Mutational analysis of a minibinder designed against FlgC

The target is the bacterial flagellar basal-body rod protein FlgC: MSLDRIFNIAGSALNAQTTRMNTTASNLANAGTVSGNEGEAFRAKRAMFKTILDQQTKSHEQGYAGGVRVEKITDDPAPIRKMSDPGNPMADKEGYVYLANVNEMTEMVEMMSASRSYQNNVEVVNTTRQMLMRTIDIIKT

The starting design is a 67-residue minibinder: MLSLAEVFFEMTIIYEENKDKPPEIFEKKMLKLAKENGVKESITKRVIRIFKKLYKKYRKEKKKENQ

Computed backbone of the complex, before any changes:
Amino acid sequence: MSLDRIFNIAGSALNAQTTRMNTTASNLANAGTVSGNEGEAFRAKRAMFKTILDQQTKSHEQGYAGGVRVEKITDDPAPIRKMSDPGNPMADKEGYVYLANVNEMTEMVEMMSASRSYQNNVEVVNTTRQMLMRTIDIIKT
Amino acid sequence: MLSLAEVFFEMTIIYEENKDKPPEIFEKKMLKLAKENGVKESITKRVIRIFKKLYKKYRKEKKKENQ
């Protein structure tokens, strides 16, 4: 495996994990929001990823897909729940508020996973960059 | 000033570094970090509460290992 390939794979994974972290942070920030109708309720966002195919790697590399990219950000299909809270200024005329479909523990677990993957990919990118910088320094001398 | 995601990322590091200490340690550090970076107090308290739930699960699992 060449250094350029490792750098590109780790770089694409780093971008993917950053997107996961941003999406999960937004979901957590909005987890406690309520609205006066179902259509305005916050829906959890999900990043969908696609493997980038690398036709140059025809060997036994099931894990060597050339990296990943964010395909799209979609809404979680889980149903919006309502809660009786007639004292809430946001409640509808029947006394209901509509809850975000965010599961806080699931989002935190996703945050921890994305953070770990990000740290791992940063280490790979930094190591690859250091190898490249040493090669450039040798050429200059 | 860190973004919201960057603050939460740093909170995961604070948690991992301090999860074997009393939870007040990581709570105090997370509150300071969030305040310094302008994260709403309501969001910060909610996220810390979730870290405290993780902490309780971690401690329960660790007690099983010590038995």

The site is a largely helical, methionine-rich surface spanning target residues Met21 to Gly32 and Glu104 to Gln119, which the binder meets with its first and third helices. All structures and outcomes come from computational prediction, and none has been confirmed by experiment. Each design mutates the running best, initially the starting sequence, and is compared with it.

The first design, Leu54His, replaces a third-helix leucine that rests against target Met105 and Met108. The binder's predicted hold on the target is much weaker. No reliable pose emerges, probably because a polar ring suits these greasy methionines poorly.

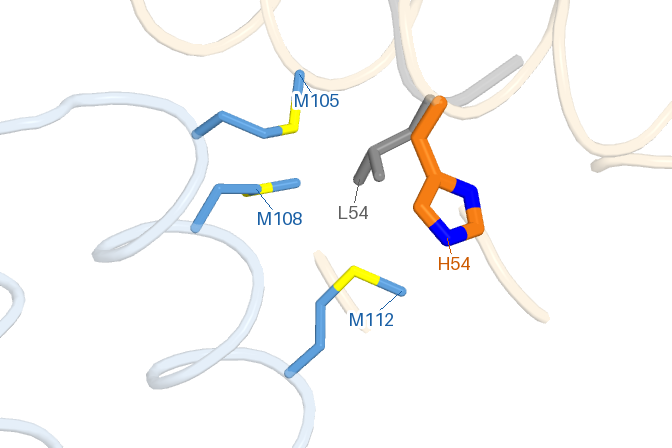
Leu54His beside target Met105, Met108 and Met112, with the old side chain gray, the new one orange and target residues blue. Here and below, any dashes link polar atoms that lie close in one sampled model; some don't hold up in repeat predictions, and the text doesn't count them.

Leu54Trp alters the same contact with target Met105 and Met108. The prediction is sharply reduced binding, again without a dependable pose. Tryptophan is hydrophobic, so the position appears to need leucine's size and shape as well as its nonpolar character.

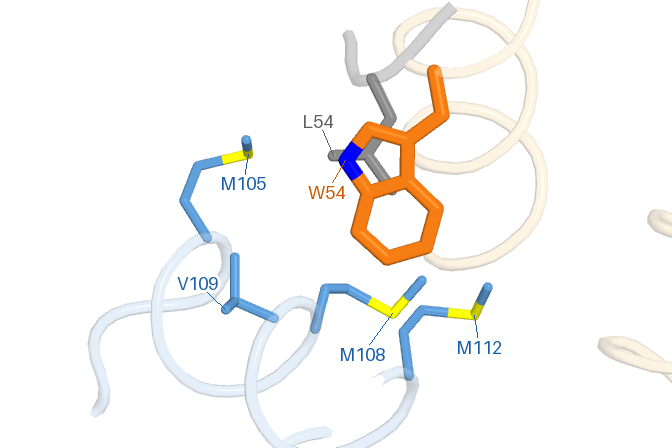
Leu54Trp with target Met105, Met108, Val109 and Met112.

Gln67Asn shortens the binder's last residue, which has no lasting contact with the target. With it installed, the design is expected to be about equivalent. Asparagine also stays clear of the interface, and the running best is unchanged.

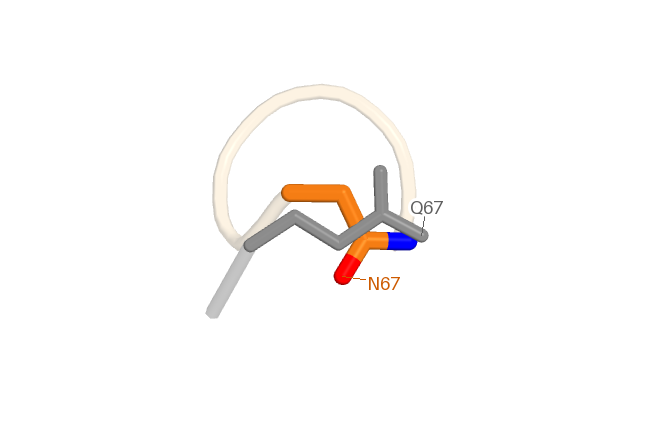
Gln67Asn, with no target residue near enough to draw.

Phe51Ala removes a third-helix ring that lies against target Met108. The computed verdict on binding is strongly unfavorable. The complex cannot be modelled with confidence, suggesting that the ring supplies necessary hydrophobic bulk.

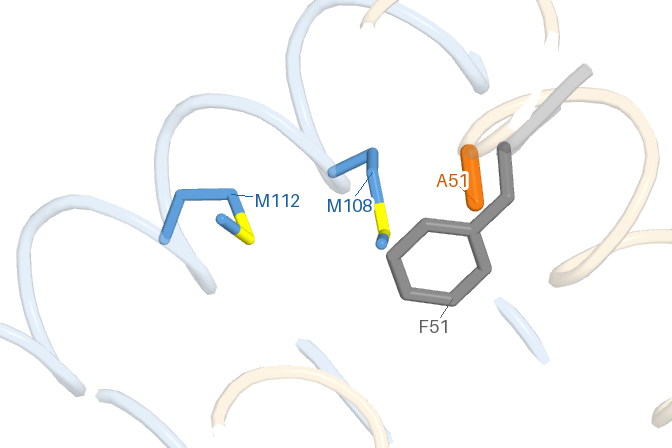
Phe51Ala with target Met108 and Met112.

The next design pairs Phe8Leu, at a first-helix contact with target Ala25, Leu28 and Met111, and Phe51His, at the contact with target Met108. It is predicted to perform far worse than the running best, and its placement is uncertain. Lost hydrophobic packing is a plausible cause, but the two effects cannot be separated.

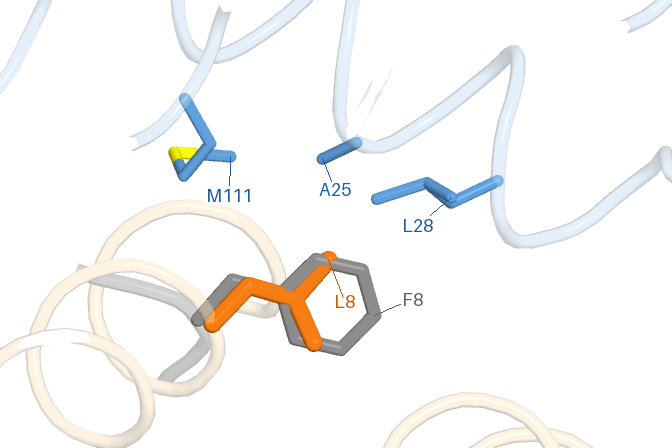
Phe8Leu with target Ala25, Leu28 and Met111.

Glu16Asp shortens an acidic first-helix side chain that leans on target Met112. With it introduced, predicted affinity rises. Asp16 gives up that contact and forms a salt bridge with target Arg116, probably a better partner for a carboxylate than methionine is. This design becomes the running best.

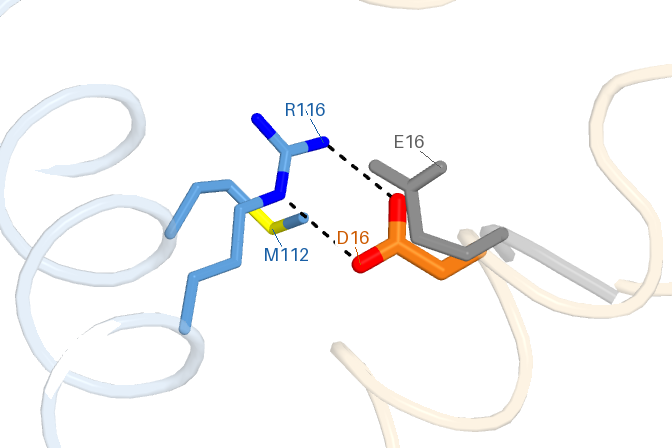
Glu16Asp with target Met112 and Arg116.

Val47Lys changes a third-helix residue that only grazes target Met108. The modelled hold on the target is much weaker. Lys47 does form a salt bridge with target Glu104, hydrogen-bonds to the Leu28 backbone and lies along Leu28 and Met108. However, binder Arg46 loses its own bond to that backbone, while binder Thr12 and Ile43 lose packing against target Ser115 and Ala29, respectively. The lysine seems to gain its contacts by disturbing established ones.

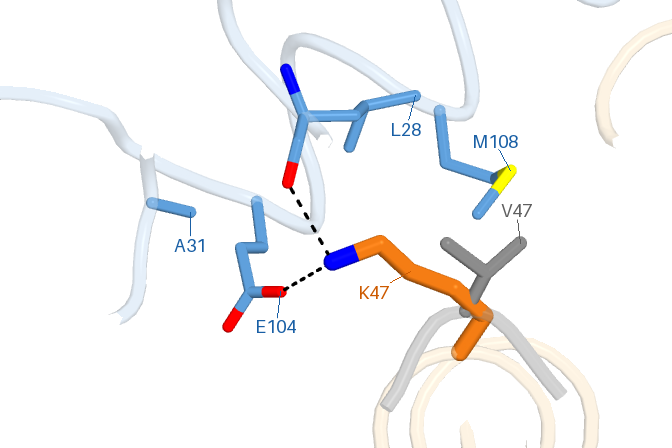
Val47Lys with target Leu28, Ala31, Glu104 and Met108.

Arg46Tyr and Ile50Trp are introduced together on the third helix. Arg46 hydrogen-bonds to the backbone of target Leu28 and Ala29 and pairs with Glu104, while Ile50 sits against target Glu104 and Met108. The predicted result is greatly reduced binding, with no trustworthy pose. Losing the arginine's polar network, crowding by tryptophan, or both could be responsible.

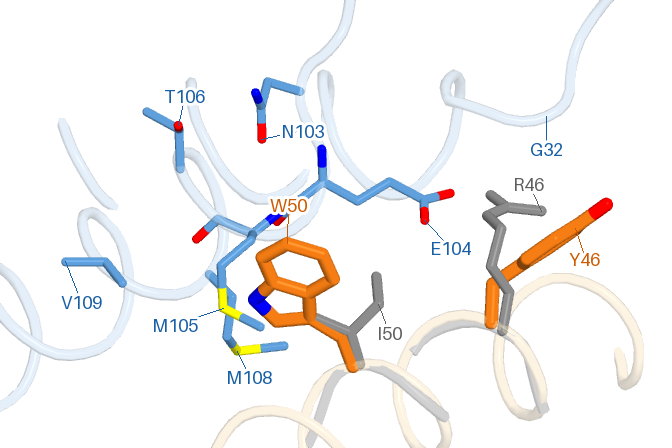
Arg46Tyr and Ile50Trp overlaid on the earlier design's pose, with target residues including Gly32, Glu104, Met105 and Met108.

Phe9Ile replaces a first-helix ring touching target Met21, Ser115, Tyr118 and Gln119, and Leu54Gln accompanies it at the contact with target Met105 and Met108. The design is expected to be a far inferior binder, and no clear binding arrangement is found. A polar residue at 54 could suffice to explain this, so Ile9 cannot be judged separately.

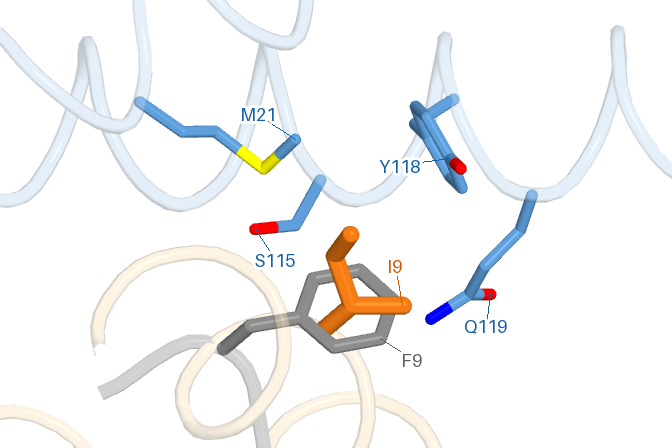
Phe9Ile with target Met21, Ser115, Tyr118 and Gln119.

Ile50Leu moves the branch point of the side chain that meets target Glu104 and Met108. The computed verdict is favorable. Leu50 has the same partners, so the contacts do not explain the gain, although leucine's greater preference for helices may contribute. The mutation joins Asp16 in the running best.

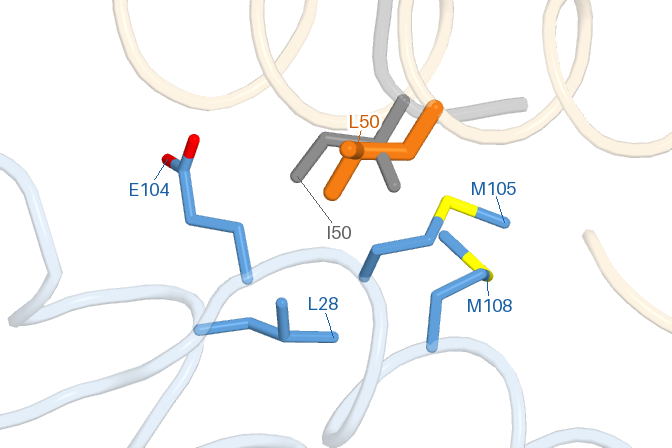
Ile50Leu with target Leu28, Glu104, Met105 and Met108.

Phe9His changes the ring facing target Met21, Ser115, Tyr118 and Gln119, alongside Ile48Val at a third-helix position with no persistent target contact. The design is predicted to outperform the running best, and both mutations are carried forward. His9 keeps only Met21 and Ser115 and hydrogen-bonds to the serine, while Val48 remains off the interface. Binder Thr12 loses its bond to Ser115 and a contact with target Met111, whereas binder Ala5 and Val47 gain packing on target Met21 and Met108, respectively. Histidine may suit this partly polar patch, but neither mutation is tested alone.

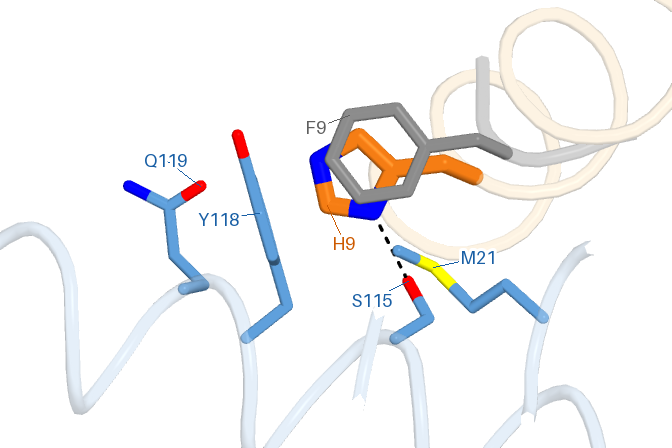
Phe9His with target Met21, Ser115, Tyr118 and Gln119.

Phe8Tyr adds a hydroxyl to the ring against target Ala25, Leu28 and Met111, and Leu54Lys replaces a leucine that now spans target Met105, Met108 and Met112. With both introduced, predicted affinity falls steeply. Tyr8 retains its partners, but Lys54 reaches only Met112, and binder Val47 loses target Met108. A charge among the methionines is the likelier cause, though the hydroxyl may also matter.

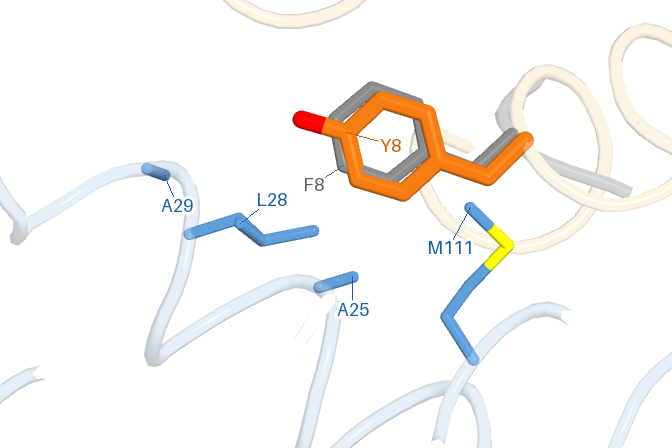
Phe8Tyr with target Ala25, Leu28, Ala29 and Met111.

Phe8Ile removes the ring from the same patch of target Ala25, Leu28 and Met111. The predicted hold is essentially unchanged, and the running best stands. Ile8 keeps Ala25 and Met111 but not Leu28, and binder Leu54 slips off target Met108. Hydrophobic packing at position 8 apparently need not be aromatic.

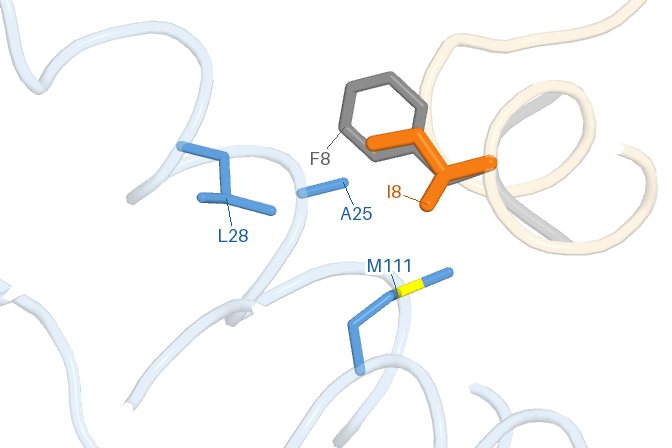
Phe8Ile with target Ala25, Leu28 and Met111.

Phe8Trp enlarges that ring, while Leu54Tyr places another at the contact with target Met105, Met108 and Met112. The prediction is markedly reduced binding. Trp8 loses Leu28, and Tyr54 trades Met105 for target Val109. Binder His9 and Val47 also lose target Met21 and Met108, respectively. The added bulk may shift both helices, and neither mutation can be singled out.

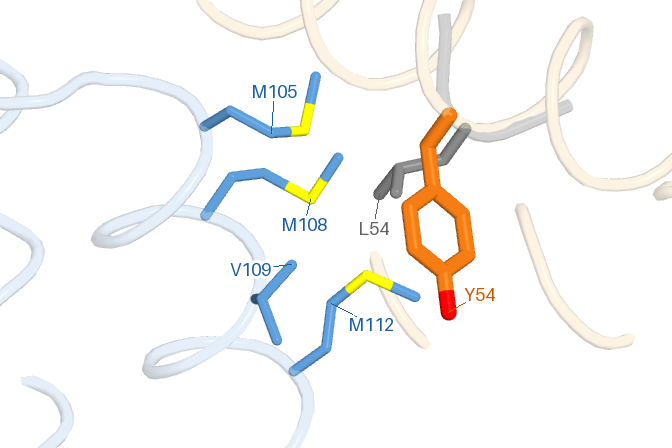
Leu54Tyr with target Met105, Met108, Val109 and Met112.

Thr12Val replaces a hydroxyl with a methyl on a first-helix residue touching target Met112 and Ser115. The design is expected to be a roughly equivalent binder and is not retained. Val12 makes the same contacts, and the hydroxyl is probably dispensable because it no longer bonds to Ser115 in the running best.

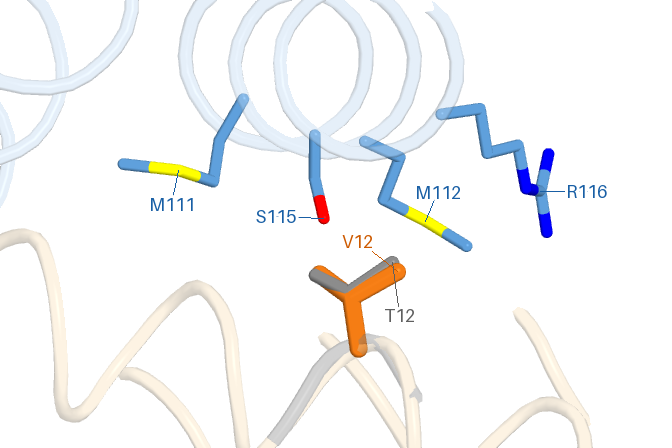
Thr12Val with target Met111, Met112, Ser115 and Arg116.

Ile43Thr and Lys53Glu alter third-helix residues that touch target Ala29 and Met105, respectively. The computed verdict on binding is neutral, and neither is kept. Both contacts persist, suggesting that these positions tolerate added polarity and a reversed charge, at least in combination.

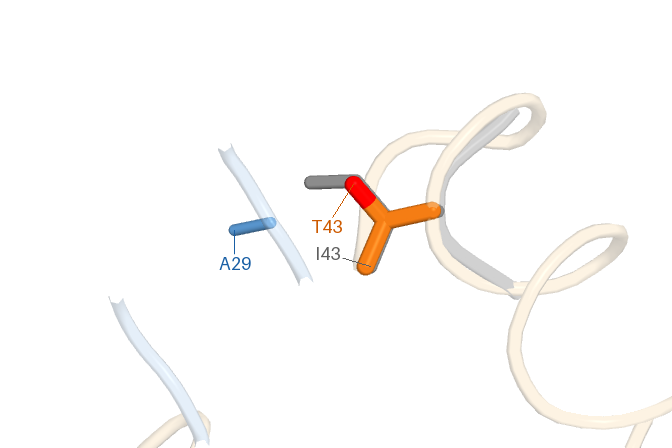
Ile43Thr with target Ala29.

The best design overall carries Phe9His, Glu16Asp, Ile48Val and Ile50Leu. It is predicted to bind far better than the starting design, with a confidently modelled interface.

Its sequence is: MLSLAEVFHEMTIIYDENKDKPPEIFEKKMLKLAKENGVKESITKRVVRLFKKLYKKYRKEKKKENQ

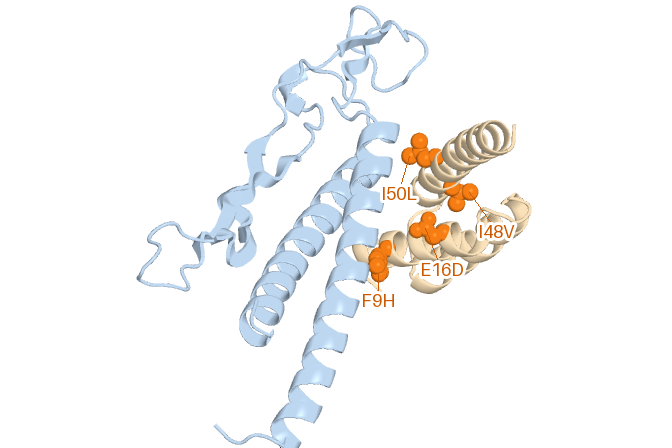
The final complex, with the target pale blue, the binder pale orange and side chains that differ from the start as orange spheres.

The predictions favor a closely fitted hydrophobic core, with binder Leu50, Phe51 and Leu54 covering target Met105, Met108 and Met112, and a small nonpolar Val47 beside them. Binder position 8 accepts phenylalanine or isoleucine against target Ala25 and Met111. Around this core they favor matched polar partners: binder Asp16 with target Arg116, binder Arg46 and Arg49 with target Glu104, and Arg46 with the target backbone at Leu28 and Ala29. Binder His9 near target Ser115 also fits, although its evidence is shared with Val48. Binder positions 12, 43, 53 and 67 appear tolerant of the changes tried. The predictions argue against polar, charged or bulky aromatic residues at binder position 54, against stripping the ring from 51, and against lysine at 47, even though it makes a new salt bridge.